User: The target is an HTH hxlR-type domain-containing protein from Candidatus Bathyarchaeota: MTPKELKEDLKNLEDNFNFIFQKWSLEILYTLLLKNTAGFGDIKKILEVNSRTLSDKLKMLAKHNYITRKVDSGPPLRVEYSLTRKGKDTVLLALPLLYYSTSV

The starting design is a 94-residue minibinder: SESILDLLASSKFVRSLVSKAARMARRFRKLLRNIKEIVLTREDARRMLRYSKRFREIFKKSGDPKKEEFGRAFVEAVEEFLRARGFDVDELLQ

Where do they meet?

Reply: On a largely helical surface. Binder helix 2 lies against target F17, F21, L26, E27 and Y30, while helices 3 and 4 cover the target's N-terminal helix and its stretch from R85 to Y100. All structures and binding effects here are computed, not measured. Mutations always refer to the binder, and each mutant is compared with the template, the best design so far.

User: What do F13Y, L32N, Y51F and F81W do together?

Reply: In the template, F13 touches target E14, L32 meets Y30, Y51 lies against D89 and L93, and F81 covers L95 and P96. The mutant ranks about the same and is not kept. Y13 only grazes E14, N32 and F51 keep their partners, and W81 extends to target Y99 and Y100. Small gains and losses may cancel.

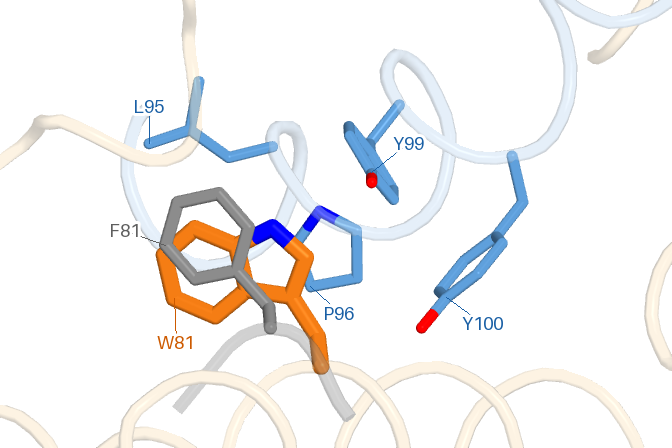
F81W beside target L95, P96, Y99 and Y100, with the old side chain gray, the new one orange and the target blue. In every panel, a dashed line is a polar contact in that particular model; the discussion ignores those that don't recur across predictions.

User: M48 in helix 3 rests on target L92 and P96. What about M48E?

Reply: It ranks worse. Glutamate reaches target L92 and L93 but leaves P96. Placing a charge among these nonpolar side chains probably costs more than it returns.

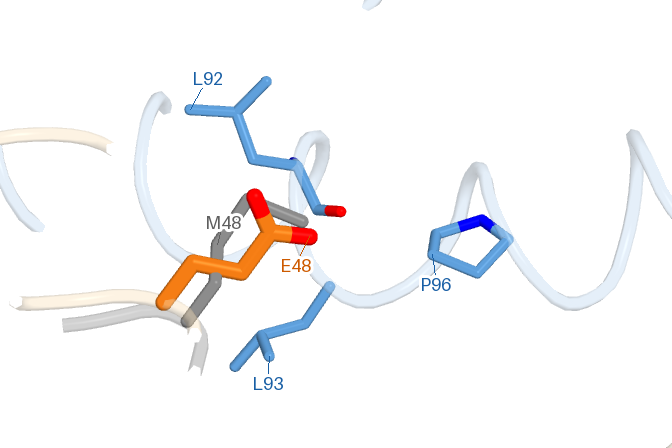
M48E with target L92, L93 and P96.

User: And F13L, L17Q, D44G and Y51L?

Reply: F13 borders target E14, L17 sits against F17 and F21, and Y51 meets D89 and L93. D44 forms a salt bridge with target K88 and touches L92. This mutant ranks far worse, with no reliable binding pose. Losing the bridge or putting an amide against aromatic rings could each contribute.

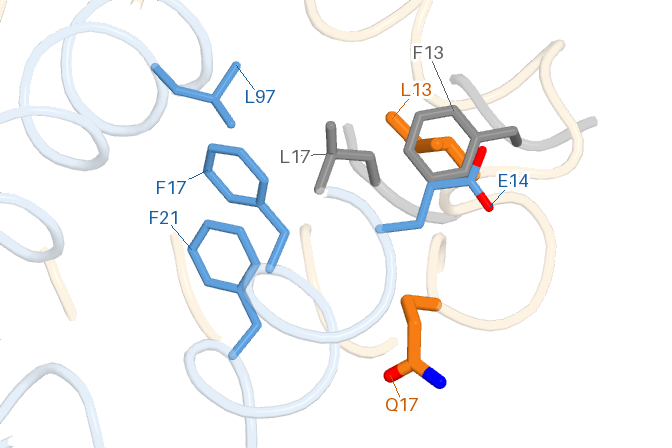
L17Q and F13L overlaid on the template's pose, with target E14, F17, F21 and L97.

User: How does helix 2 take M24Y, F28V, R29A and N34E?

Reply: M24 nestles among target F21, L26, E27 and L98, and F28 shares L26 and E27. R29 has no lasting partner, and N34 skims target Y30. The combination ranks worse. Y24 turns to target Q22 and K23, V28 moves to L98, and binder L32 leaves Y30. Neither 24 nor 28 now covers target L26, which may matter.

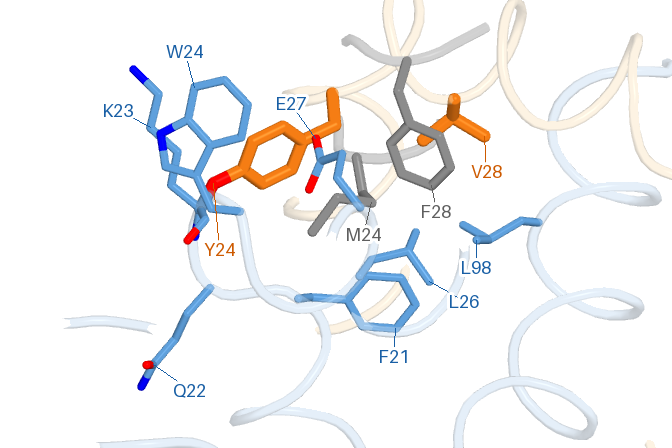
M24Y and F28V with target F21, Q22, K23, L26, E27 and L98.

User: What happens with A21Y, L32W, I38L and R47Y?

Reply: A21 faces target F21 and L97, L32 touches Y30, and I38 meets Y30 and L33. R47 pairs with target D89 but sits near the like-charged R85. The result ranks worse, although Y21 and W32 spread over more of the target and Y47 hydrogen-bonds to D89. Binder M24, I35 and L40 lose target L98, L95 and L92 respectively, so the larger rings may displace existing packing.

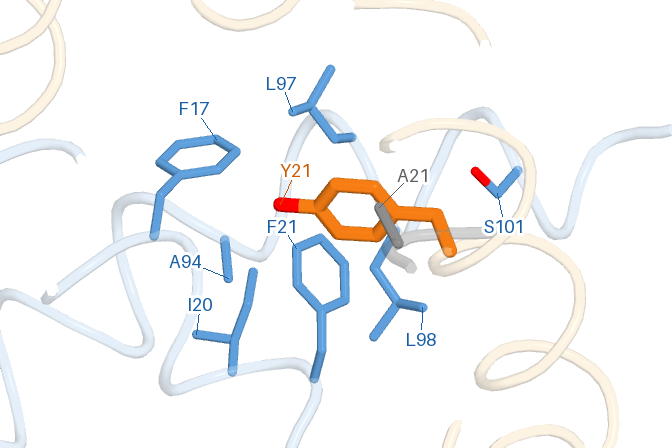
A21Y with target F17, F21, L97 and L98.

User: Suppose the mutations are K20S, A21W, M24Y and L40D.

Reply: K20 hydrogen-bonds to target N18 and, like A21 and M24, touches target F21. L40, in the loop after helix 2, rests on target L92. The mutant ranks far worse and cannot be placed with confidence. Crowding around F21 and a charge beside L92 are both plausible causes.

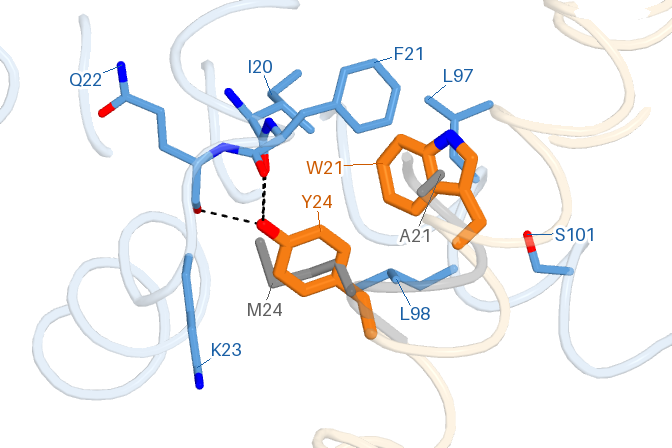
M24Y and A21W with target F21, Q22, K23, L97 and L98.

User: What of F13W, K20A, L40A and F74V?

Reply: F13 meets target E14, K20 meets N18 and F21, L40 meets L92, and F74 in helix 4 meets L93. Together the changes rank worse. W13 adds target F17 and a hydrogen bond to N18, and V74 keeps L93. However, A40 loses its partner, A20 hardly reaches the target, and binder A21 leaves target F21. Thinner packing probably outweighs the gain.

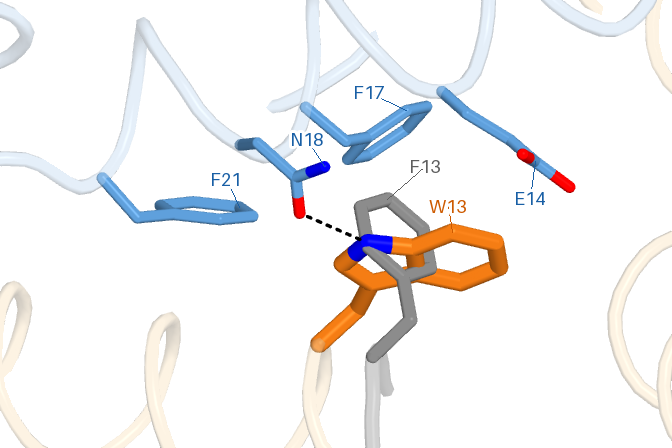
F13W with target E14, F17, N18 and F21, the template overlaid on the mutant's pose.

User: How about L17R, R27I, D44L and F59H?

Reply: L17 lies on target F17 and F21, R27 brushes K23 and E27, D44 pairs with K88, and F59 touches L10. This set ranks far worse, and no dependable pose emerges. It makes two hydrophobic contacts polar and removes the salt bridge, any of which might hurt.

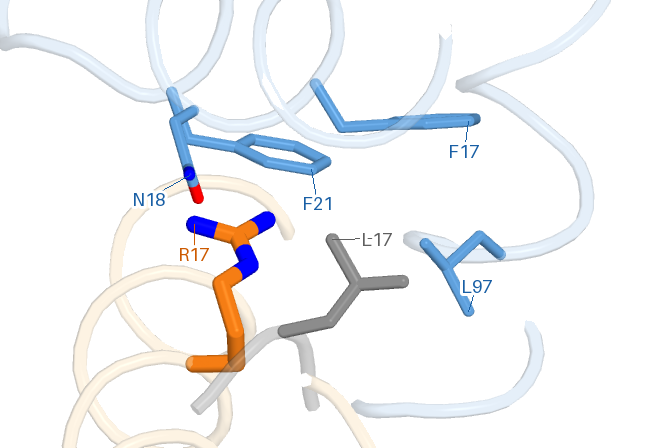
L17R overlaid on the template's pose, with target F17, N18, F21 and L97.

User: And M24H, L32R, D44V and S52Y?

Reply: M24 occupies the patch around target F21 and L26, L32 meets Y30, D44 bridges to K88, and S52 just reaches L93. The mutant ranks far worse, with its placement uncertain. Losing the K88 bridge is a recurring suspect, though the other mutations could be responsible.

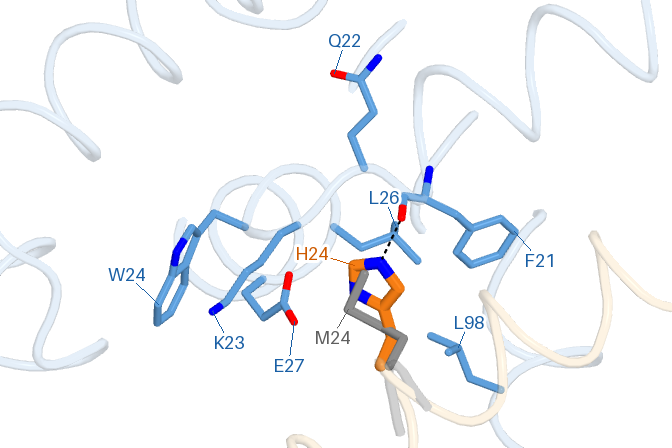
M24H with target F21, L26, E27 and L98.

User: I38, in the loop, lies against target Y30 and L33. What does I38K do?

Reply: Lysine there ranks worse. It makes no persistent contact, and nearby binder L40 lets go of target L92. A hydrophobic side chain seems to help seat this loop.

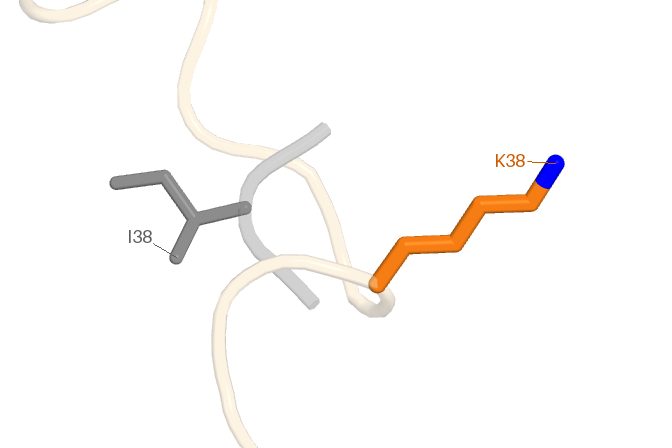
Close-up of I38K, with the template overlaid on the mutant's pose.

User: What comes of D44S, Y51A, F74R and F81Y?

Reply: D44 meets target K88 and L92, Y51 and F74 share L93, and F81 covers L95 and P96. The mutant ranks far worse, without a trustworthy pose. Removing both rings from L93 along with the salt bridge likely leaves too little to hold this face.

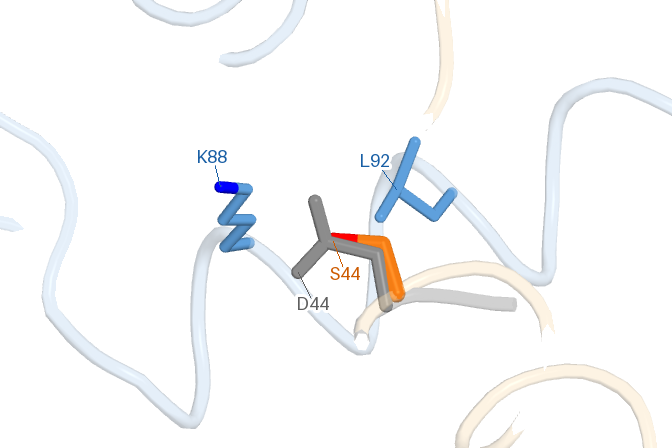
D44S overlaid on the template's pose, with target K88 and L92.

User: F28 touches target L26 and E27. How does F28V fare alone?

Reply: It ranks better and becomes the template. Valine keeps both partners, and binder A25 now reaches target L98, though a few contacts elsewhere go. The smaller side chain may let helix 2 settle closer. The earlier setback with F28V therefore appears to involve its companion mutations.

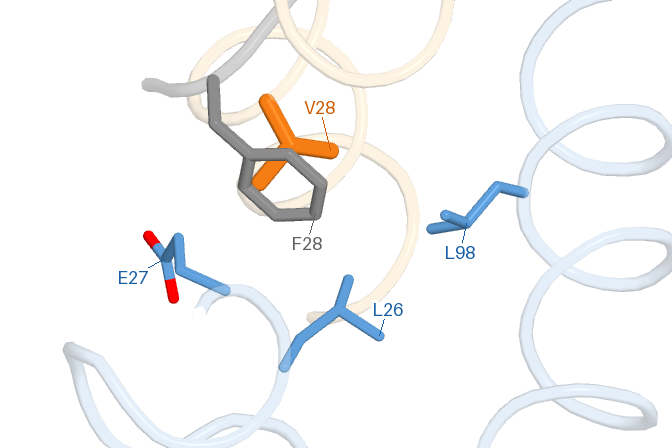
F28V with target L26, E27 and L98.

User: What if that template takes E2K, I38Q, K61G and F70V?

Reply: E2 has no regular partner, I38 meets target Y30 and L33, K61 touches M1 and L6, and F70 lies on L97 and Y100. This ranks far worse, and the pose is unresolved. A polar residue at 38 echoes I38K, but shrinking F70 or putting glycine in helix 3 could also be costly.

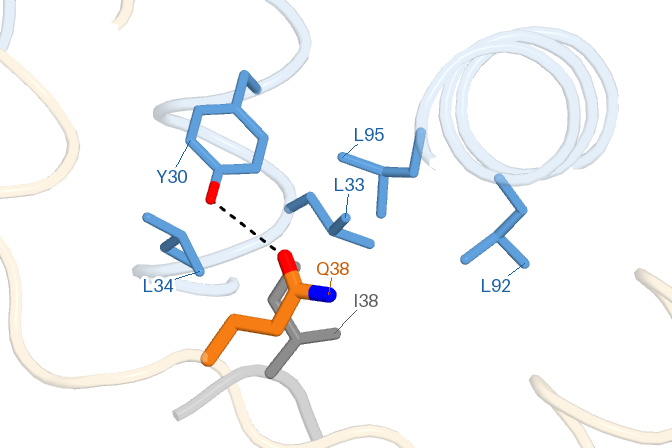
I38Q with target Y30, L33, L34, L92 and L95.

User: How do M24Y, Y51L, F59Y and A84R turn out?

Reply: M24 currently touches target F21, L26 and L98. Y51 hydrogen-bonds to target D89 and leans on L93, F59 meets L10, and A84 is unpartnered. The mutant ranks better, so all four carry forward. Y24 keeps target F21 and hydrogen-bonds to the backbone of Q22 and K23. Y59 adds a hydrogen bond to target E14, L51 still meets D89 and L93, and R84 skims Y99. The tyrosines may help by combining packing with polar bonds, but M24Y and Y51L also appear in lower-ranked mutants, so context matters.

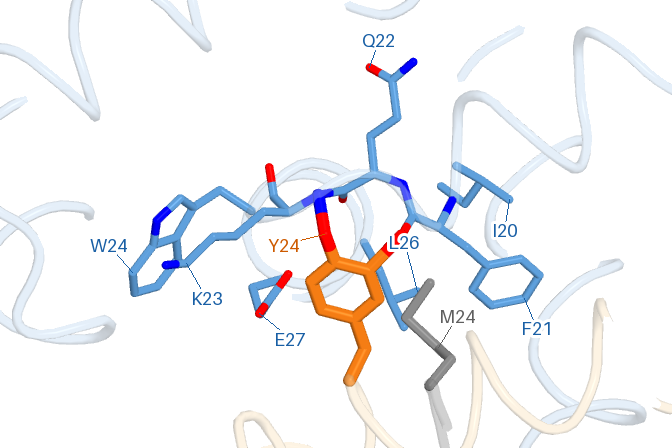
M24Y with target F21, Q22, K23 and E27.

User: What about adding L17I, A22K, K36L and A73V?

Reply: L17 now only grazes target F17, N18 and F21, and the other three have no stable contact. This version ranks better and is the new template. K22 lies against target S101 and hydrogen-bonds to it and to the backbone of V104. L36 finds target Y99, and binder L8 gains Y100 and V104. I17 remains marginal and V73 unpartnered, so the likely benefit is wider coverage of the target's C-terminal end.

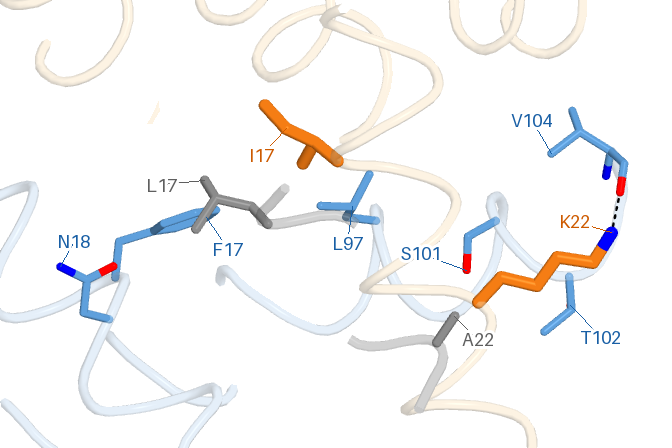
A22K and L17I with target F17, L97, S101 and V104.

User: K61 in helix 3 touches target L6. What does K61L change?

Reply: The ranking is essentially unchanged, and the template stays. Leucine keeps L6 and adds target M1. Lysine's carbon chain probably already serves at this edge.

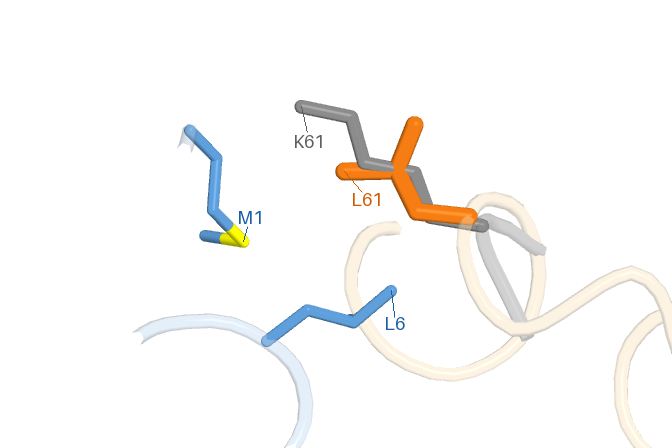
K61L with target M1 and L6.

User: And A21K, Y24W, F55Y and F81P?

Reply: A21 touches target L97, while Y24 here meets F21 and hydrogen-bonds to E27 and the L26 backbone. F55 rests on target L13, and F81 on P96 and Y99. The mutant ranks far worse, and the binder shifts position. K21, W24 and P81 all lose contact, while Y55 keeps L13 and adds L93. Proline may distort helix 4, and lysine is a poor match for target L97.

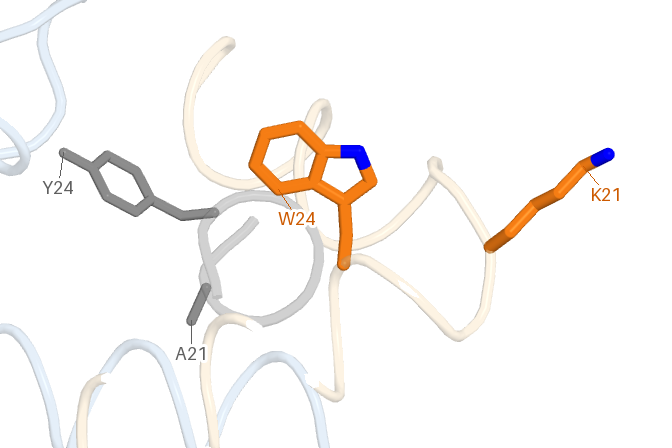
Close-up of Y24W and A21K, with the template overlaid on the mutant's pose.

User: What is the effect of L5N, Y24H, D44Y and V78L?

Reply: L5 in helix 1 meets target S103, Y24 bonds to L26 and E27, D44 pairs with K88, and V78 touches P96. They rank far worse as a group. N5 detaches, H24 keeps target F21 and L26 without the hydrogen bonds, and Y44 meets L33 and L92 without the salt bridge. L78 retains P96. Binder L8 also leaves target Y100 and V104, so several losses probably add up.

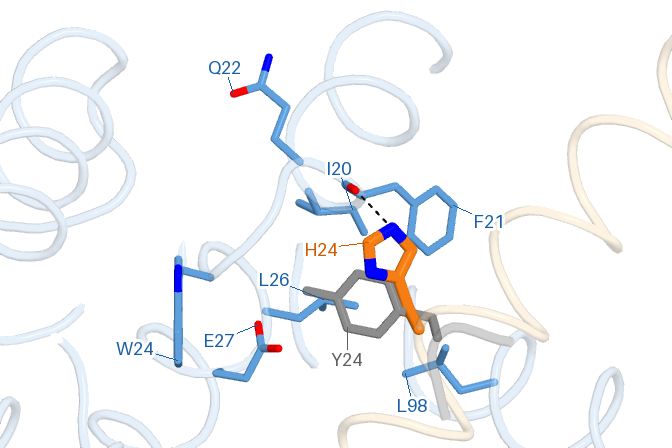
Y24H with target F21, L26 and E27.

User: R27 touches target K23 and forms a salt bridge with E27. How does R27L do?

Reply: That mutant ranks worse. Leucine finds no steady partner, suggesting that this position relies on arginine's reach and charge.

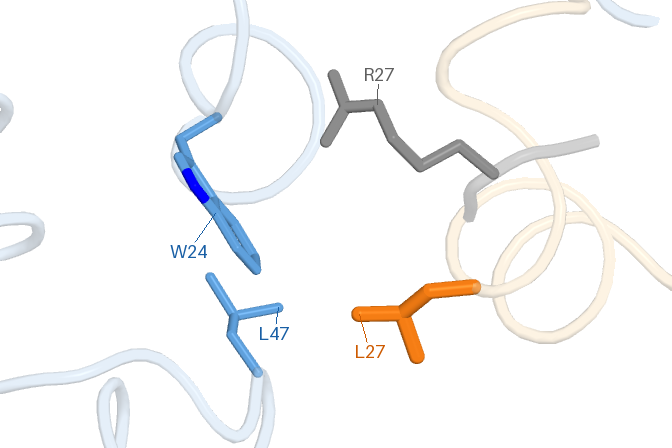
R27L with target W24 and L47, the template overlaid on the mutant's pose.

User: Which design is best overall?

Reply: The one carrying L17I, A22K, M24Y, F28V, K36L, Y51L, F59Y, A73V and A84R. It ranks far better than the start, with a confidently predicted interface.

Its sequence is: SESILDLLASSKFVRSIVSKAKRYARRVRKLLRNILEIVLTREDARRMLRLSKRFREIYKKSGDPKKEEFGRVFVEAVEEFLRRRGFDVDELLQ

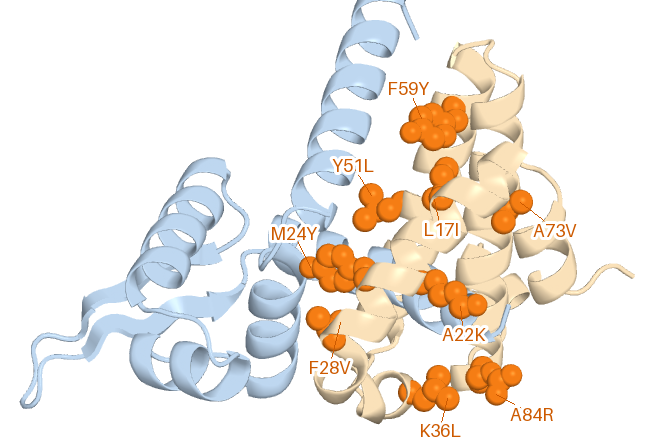
The final complex, with the target pale blue, the binder pale orange and mutated side chains as orange spheres.

User: So what does this target want from a binder?

Reply: The predictions favor broad hydrophobic coverage with well-placed charges. Single mutations give the clearest evidence: methionine over glutamate at 48, against target L92 and P96; isoleucine over lysine at 38, by target Y30; valine over phenylalanine at 28; and arginine over leucine at 27, opposite target E27. Position 61 accepts lysine or leucine.

Combined mutations give weaker evidence. They favor aspartate at 44, facing target K88, since every mutant replacing it ranks far worse. They also support a small residue at 21 and nonpolar ones at 17, 40, 51, 74 and 81. Tyrosines at 24 and 59 fit alongside V28, and K22 and L36 extend coverage to target S101 and Y99.

The predictions disfavor charges against the leucine-rich surface, broken salt bridges to target K88 or E27, and large rings that gain contacts while displacing their neighbors.